Mutating an antibody Fv against a bacterial BLUF domain-containing protein

The target was a bacterial BLUF domain-containing protein, with this sequence: MGYTICYISKAKDDLTESQIEEIFNKTYTENSLKSITGILLHGMGNFFQILEGEKNHILPLYEENIKNDERHSDIFEVINKPKDTAIFANYRTHFNIIRTNEQLEDVKKYLREHEINTTTDKFQRLLNSFIL

The starting antibody Fv, numbered sequentially along each chain, was: VH: DVQLQESGPSLVKPSQTLSLTCSVTGDSKTANQDSWIRKFPGNRLEYMGYVDTEGDTYYNPSLKSRISITRDTSKNQYYLDLNSVTTEDTATYYCANSHLQYWGQGTLVTVSA VL: DIVLTQSPATLSVTPGNSVSLSCRASQSVGKLLHWYQQKSHESPRLLIKYVKIRLSGIPSRFSGSGSGTDFTLSINSVETEDFGMYFCQQSDTNNWTFGGGTKLEIK

Structure prediction before any mutation:
């Protein structure tokens, strides 16, 4: 059963670049072990994350770990529902940390070329507001 | 927080369509769905289905093609239609949000000739 | 459909004592199991989501455990306000199902 969560959150004001990199590396490792695909980025004081994978992995991770993480607040859910397909299943490292504006443009290009639907349009509009 | 309230008739005749409205107010930071649940006499709960903000629906197979859940986002209202009702559809009907965290007060609908 | 079997059907307890309510699923639902309370003349109230996560405002005397097919709701030192019906619900399949309920009543 495929499931997708997309959220935007406010990063804690005092996070250093080193602390953000620790978040990136831990998230990449843990999500890869659970076969979770998607992206994570940080820009302009906000995190943006897409999580795709098995419902039994995605929902407990989000509800138990992500929502309770003190390194961000004000979580706004964009998508939280079943999806039969994973948009990022075949994109680069499957779960991807997006660190540079060049990488962000690659994601936007992938979305434009891969699937034209309301979900990919929504992701593109939100990603256009980020500067890394 | 979200507040939900059901409205509609409390008495419906067999073979008619049961139509209920869920009015939603409040601030939501979650991806919204409007779910319908009913509680039969004898305390049995049945999940009926949902509609989300993109218009995607899910319906309980036991309700077959009798059920329709729709929305009007400009009014923040959601609608349940259940066709061809029988006395077995007598229940208290609830609307609820995503993941069933917030529930309306419920409305008893009696199906009787 | 996934059948959730709750036991016991009725549980009589003296306030101050602790109780455990059982929910058994006909197939594994992983951690996608939730608990609700319904008092007379009220709507169901979500108490615990995803086996063990208490919602805001739920007293710490409520706790949940289990995974897969066997789940337990525990209430330490039952208070008079706790009497009512308790339901489990699974969200693993698209056809969400509820258990038949356990009535918690004063002994």
């Amino acid at each position: 059963m495929g499931y997708t969560i997309c959220y935007i959150s406010k990063a804690k004001d005092d996070l250093t670049e080193s602390q953000i990199e620790e978040i990136f590396n831990k998230t990449y490792t843990e999500n890869s072990l659970k076969s979770i695909t998607g992206i994570l980025l940080h820009g302009m004081g906000n995190f943006f994350q897409i999580l795709e994978g098995e419902k039994n992995h995605i929902l407990p991770l989000y509800e138990e770990n992500i929502k309770n993480d003190e390194r961000h607040s004000d979580i706004f859910e964009v998508i939280n529902k079943p999806k039969d397909t994973a948009i990022f299943a075949n994109y680069r490292t499957h779960f991807n940390i997006i660190r540079t504006n060049e990488q962000l443009e690659d994601v936007k290009k992938y979305l434009r070329e891969h699937e034209i639907n309301t979900t990919t349009d929504k992701f593109q509009r939100l990603l256009n507001s980020f500067i890394l | 927080d979200v507040q939900l309230q059901e409205s509609g008739p409390s008495l419906v005749k067999p073979s008619q369509t049961l139509s209920l409205t869920c009015s939603v107010t409040g601030d939501s930071k979650t991806a919204n769905q409007d779910s319908w649940i009913r509680k039969f006499p004898g305390n049995r709960l049945e999940y009926m289905g949902y509609v989300d903000t993109e218009g995607d629906t899910y319906y309980n197979p036991s309700l077959k093609s009798r059920i329709s859940i729709t929305r009007d986002t400009s009014k923040n209202q959601y609608y349940l239609d259940l066709n061809s009702v029988t006395t077995e559809d007598t229940a208290t009907y609830y609307c609820a949000n995503s993941h069933l965290q917030y529930w309306g007060q419920g409305t008893l609908v009696t199906v009787s000739a | 459909d996934i059948v959730l079997t709750q036991s016991p059907a009725t549980l009589s307890v003296t306030p101050g004592n602790s109780v455990s309510l059982s929910c058994r699923a006909s197939q594994s639902v992983g951690k996608l199991l939730h608990w609700y309370q319904q008092k007379s003349h009220e709507s169901p109230r979500l108490l615990i989501k995803y086996v063990k996560i208490r919602l805001s405002g739920i007293p710490s005397r409520f706790s949940g455990s289990g995974s897969g097919t066997d789940f337990t709701l525990s209430i330490n030192s039952v208070e008079t306000e706790d009497f009512g019906m308790y339901f489990c619900q699974q969200s693993d399949t698209n056809n969400w199902t509820f258990g038949g309920g356990t009535k918690l009543e004063i002994k």

Every structure and binding outcome here was inferred by computation, and nothing was measured.

The first mutant took the starting design as its template and changed VH glutamine 33 to glutamate and VL tyrosine 50 to glutamine. Predicted binding verdict: greatly worsened. Gln33 had only grazed the target's Asn80 and Lys81, while Tyr50, in CDR-L2, had rested against its helical residues Leu59 and Glu63. No reliable pose emerged for the mutant. Losing the broad aromatic ring was a plausible cause, though the added charge could also have mattered.

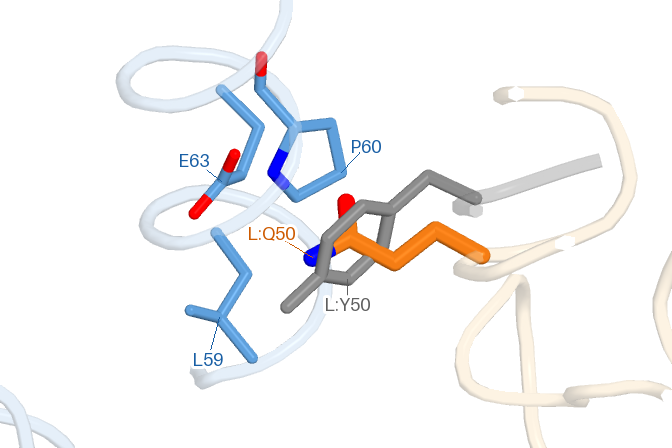
VL tyrosine 50 to glutamine near target Leu59, Pro60 and Glu63, with the old side chain gray, the new one orange and target residues blue. Throughout, dashed lines are the polar contacts of just the one model drawn; the text follows the consensus of the predictions, so the two can differ.

VH glutamate 54 and aspartate 56 were both changed to tryptophan. In silico, affinity declined sharply relative to the template. These CDR-H2 acids had formed salt bridges with the target's Lys81, and Glu54 also with its Lys122. The mutant could not be placed with confidence, probably because bulky, neutral rings could not replace that charge pairing.

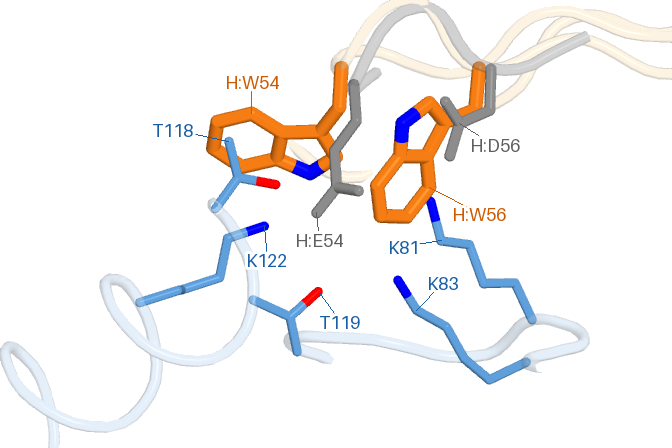
VH glutamate 54 and aspartate 56 to tryptophan, overlaid on the template's pose near target Lys81 and Lys122.

Next came VH lysine 29 to isoleucine and VL aspartate 92 to arginine. The predicted hold on the target was neither tighter nor looser. Lys29, in CDR-H1, had made a salt bridge with target Asp74 and a backbone hydrogen bond with target Glu77. Ile29 kept no stable contact, and its neighbours Thr30 and Ala31 also let go of Glu77. In CDR-L3, Arg92 traded a hydrogen bond to target Asn56 for a salt bridge with target Glu54, while the binder's own VH Glu54 gained one with target Lys83. Gains and losses may have cancelled.

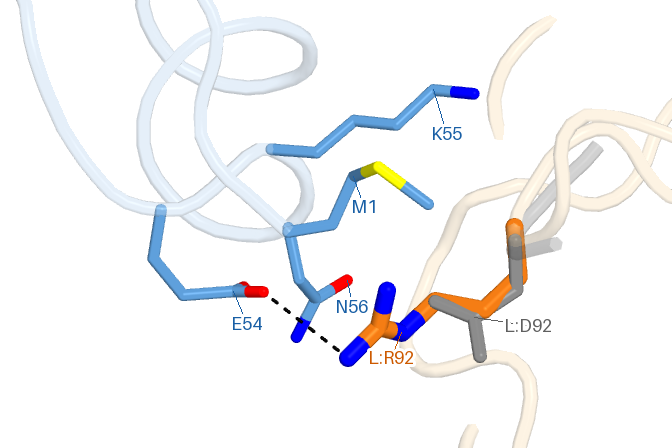
VL aspartate 92 to arginine near target Glu54, Lys55 and Asn56.

Against VH alanine 31 to leucine with VL isoleucine 53 to alanine, the template was predicted to be by far the better binder. Ala31 had lain against a target strand, with a backbone hydrogen bond to Glu77 and packing on Ile79. Ile53 had covered the target's Glu63 and Glu64. With no dependable pose, crowding at the first site and lost packing at the second were both possible explanations.

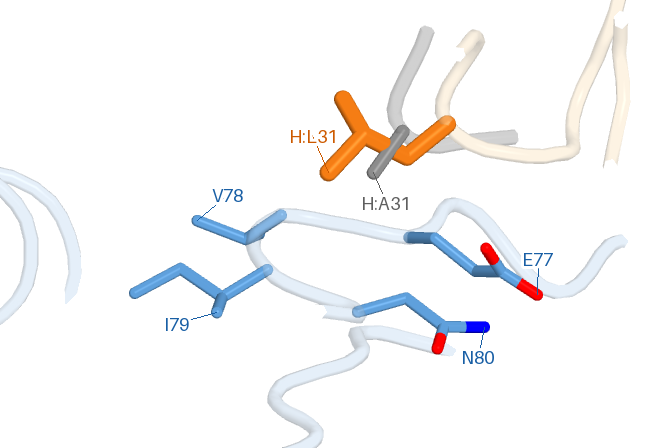
VH alanine 31 to leucine near target Glu77, Ile79 and Asn80.

VL lysine 31 to arginine and VL leucine 32 to glycine followed, and the computed verdict was much worse binding. In CDR-L1, Lys31 had made a backbone hydrogen bond to target Asn56 and touched Pro60, while Leu32 had nestled against target Lys55, Asn56, Leu59 and Pro60. The mutant's position was uncertain. Arginine preserved the charge, so the likelier cause was glycine, which removed a hydrophobic side chain and made the loop more flexible.

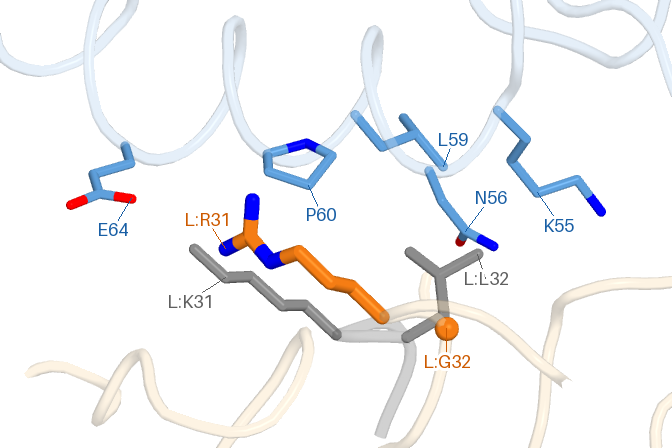
VL lysine 31 to arginine and leucine 32 to glycine near target Lys55, Asn56, Leu59 and Pro60.

With VH threonine 30 to asparagine and VL tyrosine 50 to phenylalanine, modelled affinity fell far below the template's. Thr30 had leaned on target Glu77, and Tyr50 on target Leu59 and Glu63. No trustworthy complex resulted. Phenylalanine kept the ring, so either the tyrosine hydroxyl mattered or asparagine was a poor substitute for the branched threonine.

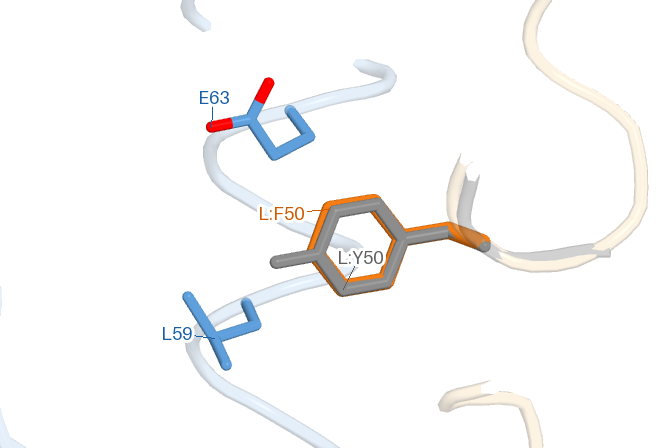
VL tyrosine 50 to phenylalanine near target Leu59 and Glu63.

The next mutations were VL lysine 52 to histidine and VL asparagine 94 to tyrosine. Their predicted effect on the binder's hold was about nil. His52 replaced the lysine's salt bridge to target Glu64 with a hydrogen bond, and Tyr94, like the asparagine, only brushed target Pro82. VL Leu32 lost contact with target Pro60, and VL Ser91 lost its backbone hydrogen bond to target Lys55. The Lys52 salt bridge therefore seemed dispensable, and the template was kept.

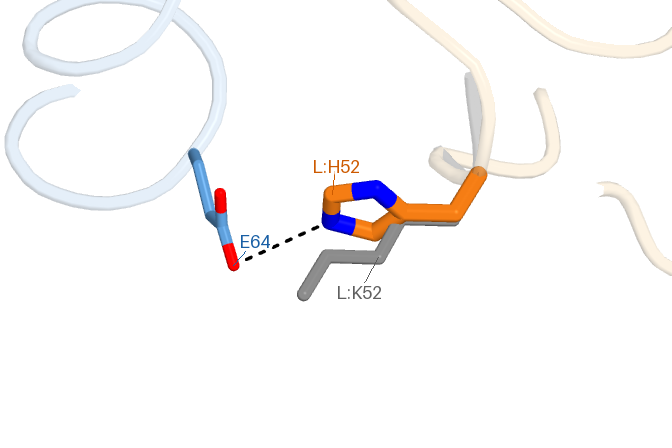
VL lysine 52 to histidine beside target Glu64.

Given VH aspartate 52 to serine and VL lysine 49 to serine, the template was expected to remain much the stronger binder. Asp52 had paired with target Lys81. The framework residue Lys49 had packed and paired with target Glu63, although it sat near the like charge of target Lys67. The mutant found no convincing pose, plausibly because short, neutral serines gave up charge pairing on both chains at once.

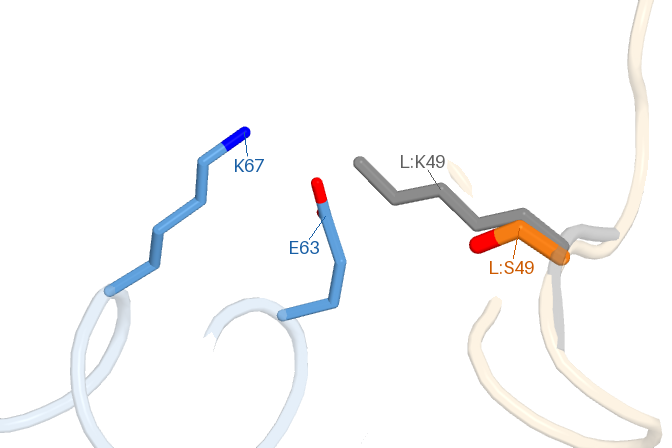
VL lysine 49 to serine, overlaid on the template's pose near target Glu63 and Lys67.

For VH lysine 29 to isoleucine with VH histidine 99 to methionine, the predicted verdict was greatly worsened binding. Lys29 had held target Asp74 and Glu77, whereas His99, in CDR-H3, had only skimmed target Tyr3, Leu59 and Asn80. No pose was dependable. Ile29 had been tolerated earlier, which cast suspicion on methionine, but VL Arg92 might have compensated in that mutant.

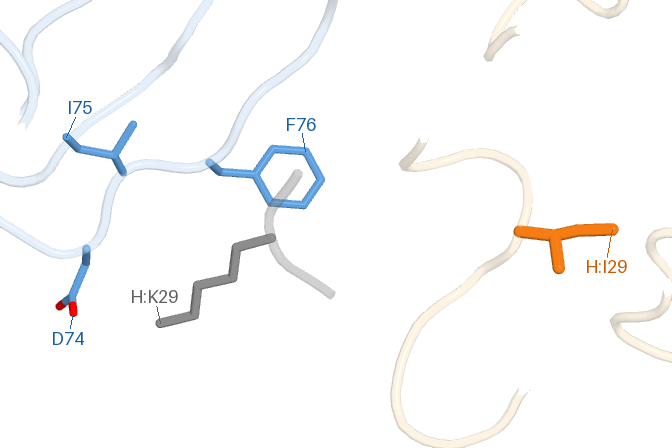
VH lysine 29 to isoleucine, overlaid on the template's pose near target Asp74, Ile75 and Phe76.

In silico, the affinity of the mutant with VH histidine 99 to leucine and VL tyrosine 50 to asparagine dropped steeply. Its placement was unresolved. Leucine could offer no side-chain hydrogen bond to target Tyr3 or Asn80, and asparagine lacked the ring that had covered target Leu59 and Glu63. Either could have been responsible.

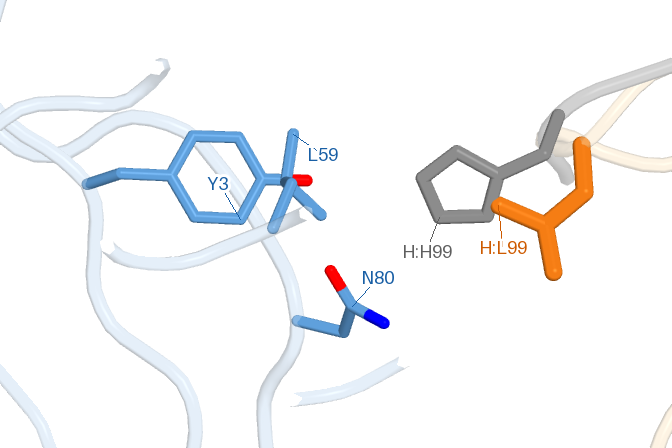
VH histidine 99 to leucine, overlaid on the template's pose near target Tyr3, Leu59 and Asn80.

VH threonine 30 to lysine came with VH glutamate 54 to tyrosine. The predicted hold was far looser. Thr30's contact with target Glu77 and Glu54's salt bridges with target Lys81 and Lys122 gave way to no credible pose. As with tryptophan, an aromatic ring at position 54 may have served those lysines poorly, though the long Lys30 might also have interfered.

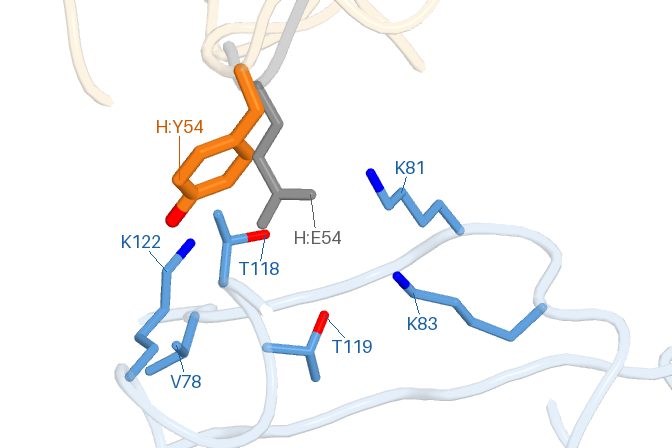
VH glutamate 54 to tyrosine, overlaid on the template's pose near target Lys81, Lys83 and Lys122.

After VH alanine 31 to lysine and VL tyrosine 50 to phenylalanine, the template was again predicted to bind far better. The mutant could not be positioned reliably. Lysine may have been too long for Ala31's close fit against target Glu77 and Ile79. Phe50 had now appeared in two poorly scoring mutants, but never alone, so the value of the hydroxyl stayed unproven.

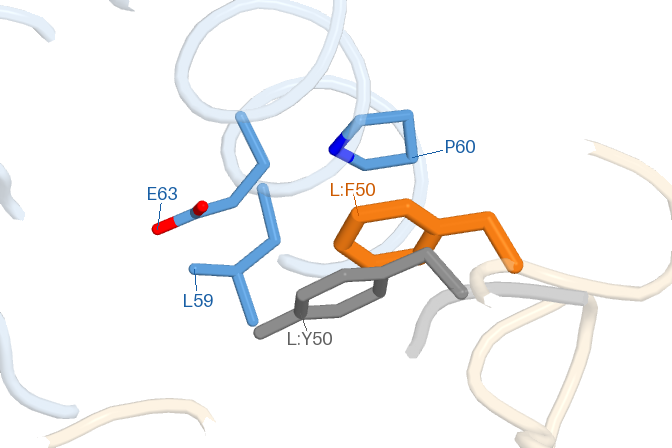
VL tyrosine 50 to phenylalanine near target Leu59, Pro60 and Glu63.

The computed binding verdict on VH alanine 31 to aspartate with VL lysine 49 to tryptophan was much worse, and no clear pose formed. Aspartate put a negative charge where alanine had approached target Glu77 and the hydrophobic Ile79. Tryptophan removed the positive partner of target Glu63. Both changes could have spoiled the match of charges.

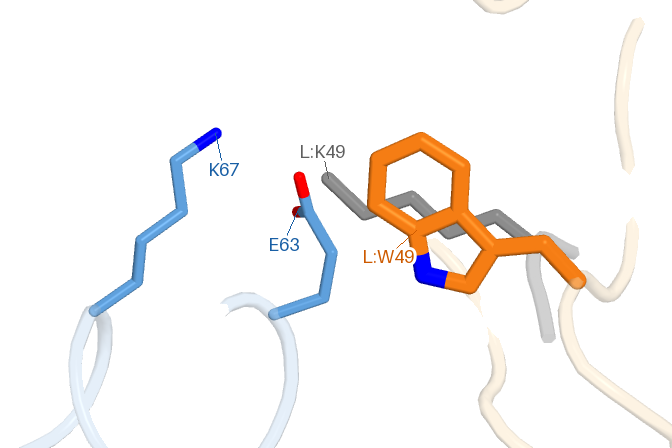
VL lysine 49 to tryptophan near target Glu63 and Lys67.

With VL leucine 32 to alanine and VL lysine 49 to arginine, modelled affinity declined heavily and the pose was uncertain. Arginine could in principle still pair with target Glu63, though with more bulk near target Lys67. Alanine, like glycine before it, probably left too little side chain to cover the target's helix around Leu59 and Pro60.

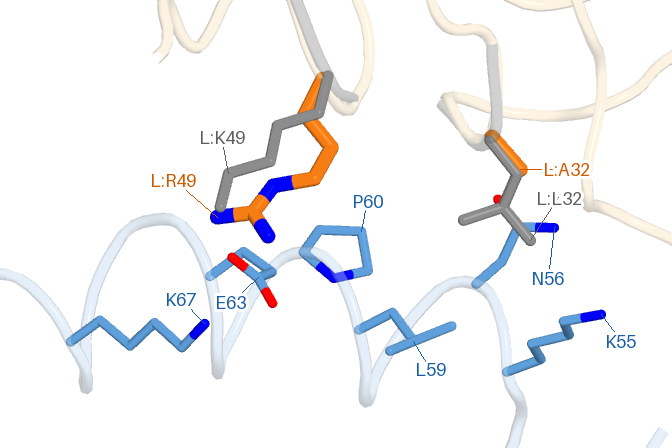
VL leucine 32 to alanine and lysine 49 to arginine, overlaid on the template's pose near target Leu59, Pro60, Glu63 and Lys67.

The next pair was VH glutamate 54 to aspartate and VL isoleucine 53 to leucine. The predicted hold on the target was tighter. Asp54 kept the salt bridges with target Lys81 and Lys122, and Leu53 still lay against target Glu63 and Glu64. These unchanged contacts did not explain the gain, though a shorter acid or a differently branched side chain may have fitted better. This mutant became the template.

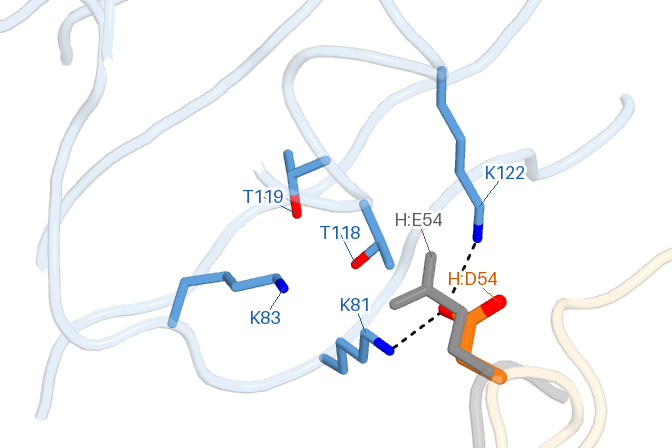
VH glutamate 54 to aspartate near target Lys81, Lys83 and Lys122.

With VH threonine 53 to aspartate and VH histidine 99 to arginine, the new template was predicted to be outperformed. Position 53 made no lasting contact before or after. Where His99 had grazed target Tyr3 and Asn80, Arg99 hydrogen-bonded to both, reached Asn80's backbone and packed against that residue. Arginine's reach and hydrogen-bond donors probably helped, although Asp53 could have contributed by adding negative charge to the loop facing the target's lysines. Both mutations were carried into the template.

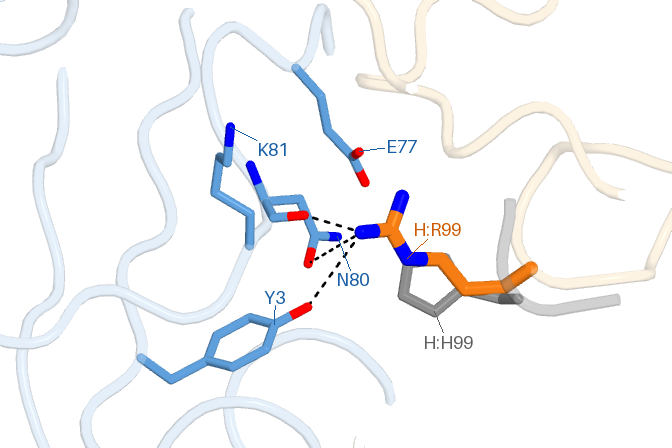
VH histidine 99 to arginine near target Tyr3, Glu77, Asn80 and Lys81.

For VH lysine 29 to asparagine with VL glycine 30 to aspartate, the predicted verdict was worsened binding. Asn29 preserved the contacts Lys29 made in this template, packing on target Phe76 and bonding backbone to backbone with Glu77. Asp30 pressed on target Asn56, which glycine had hardly reached. However, VL Lys31 lost its backbone hydrogen bond to Asn56, and VL Leu32 and VH Ala31 lost contact with target Leu59 and Asn80, respectively. The added side chain may have displaced CDR-L1. Neither mutation was kept.

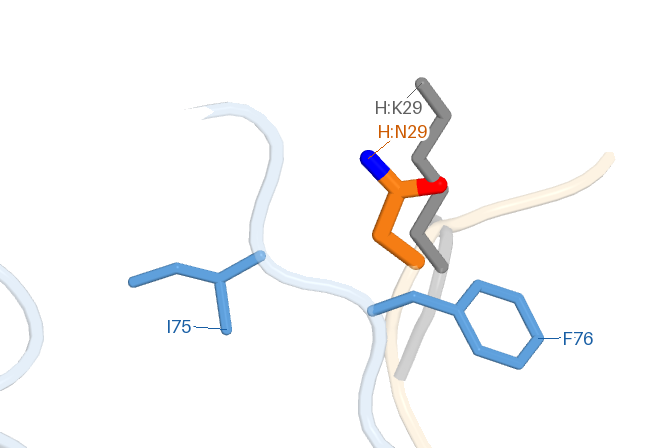
VH lysine 29 to asparagine near target Ile75 and Phe76.

The best design thus carried VH threonine 53 to aspartate, glutamate 54 to aspartate and histidine 99 to arginine, plus VL isoleucine 53 to leucine. It was predicted to bind far better than the start, with moderate confidence in its interface.

Its sequence was: VH: DVQLQESGPSLVKPSQTLSLTCSVTGDSKTANQDSWIRKFPGNRLEYMGYVDDDGDTYYNPSLKSRISITRDTSKNQYYLDLNSVTTEDTATYYCANSRLQYWGQGTLVTVSA VL: DIVLTQSPATLSVTPGNSVSLSCRASQSVGKLLHWYQQKSHESPRLLIKYVKLRLSGIPSRFSGSGSGTDFTLSINSVETEDFGMYFCQQSDTNNWTFGGGTKLEIK

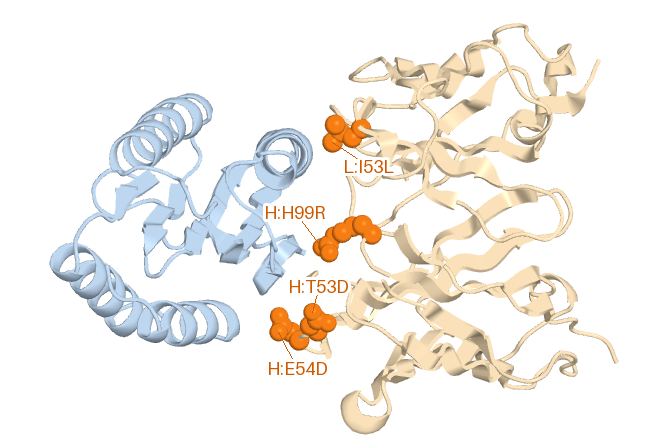
The final complex, with the target pale blue, the binder pale orange and side chains differing from the start as orange spheres.

Because mutations came in pairs, preferences at single positions remained inferences. On the VH side, the predictions favored acids at 52, 54 and 56 around target Lys81, with Asp54 also reaching Lys122. They favored a long hydrogen-bond donor, Arg99, at target Tyr3 and Asn80, and compact Thr30 and Ala31 along the target strand at Glu77 to Asn80, where Lys29 added a backbone bond.

On the VL side, they favored covering the target's helical face with Leu32 at Lys55 to Pro60, Tyr50 at Leu59 and Glu63, and Leu53 at Glu63 and Glu64. Lys49 and Lys31 supplied positive partners for target Glu63 and Glu64, while Lys31, Ser91 and Asp92 hydrogen-bonded to target Lys55 or Asn56. Positions VL 52 and 94 appeared more permissive. The predictions argued against neutralizing the CDR-H2 acids, enlarging VH Ala31, shrinking VL Leu32 or Ile53, replacing VL Tyr50 or Lys49, and putting a purely hydrophobic side chain at VH 99.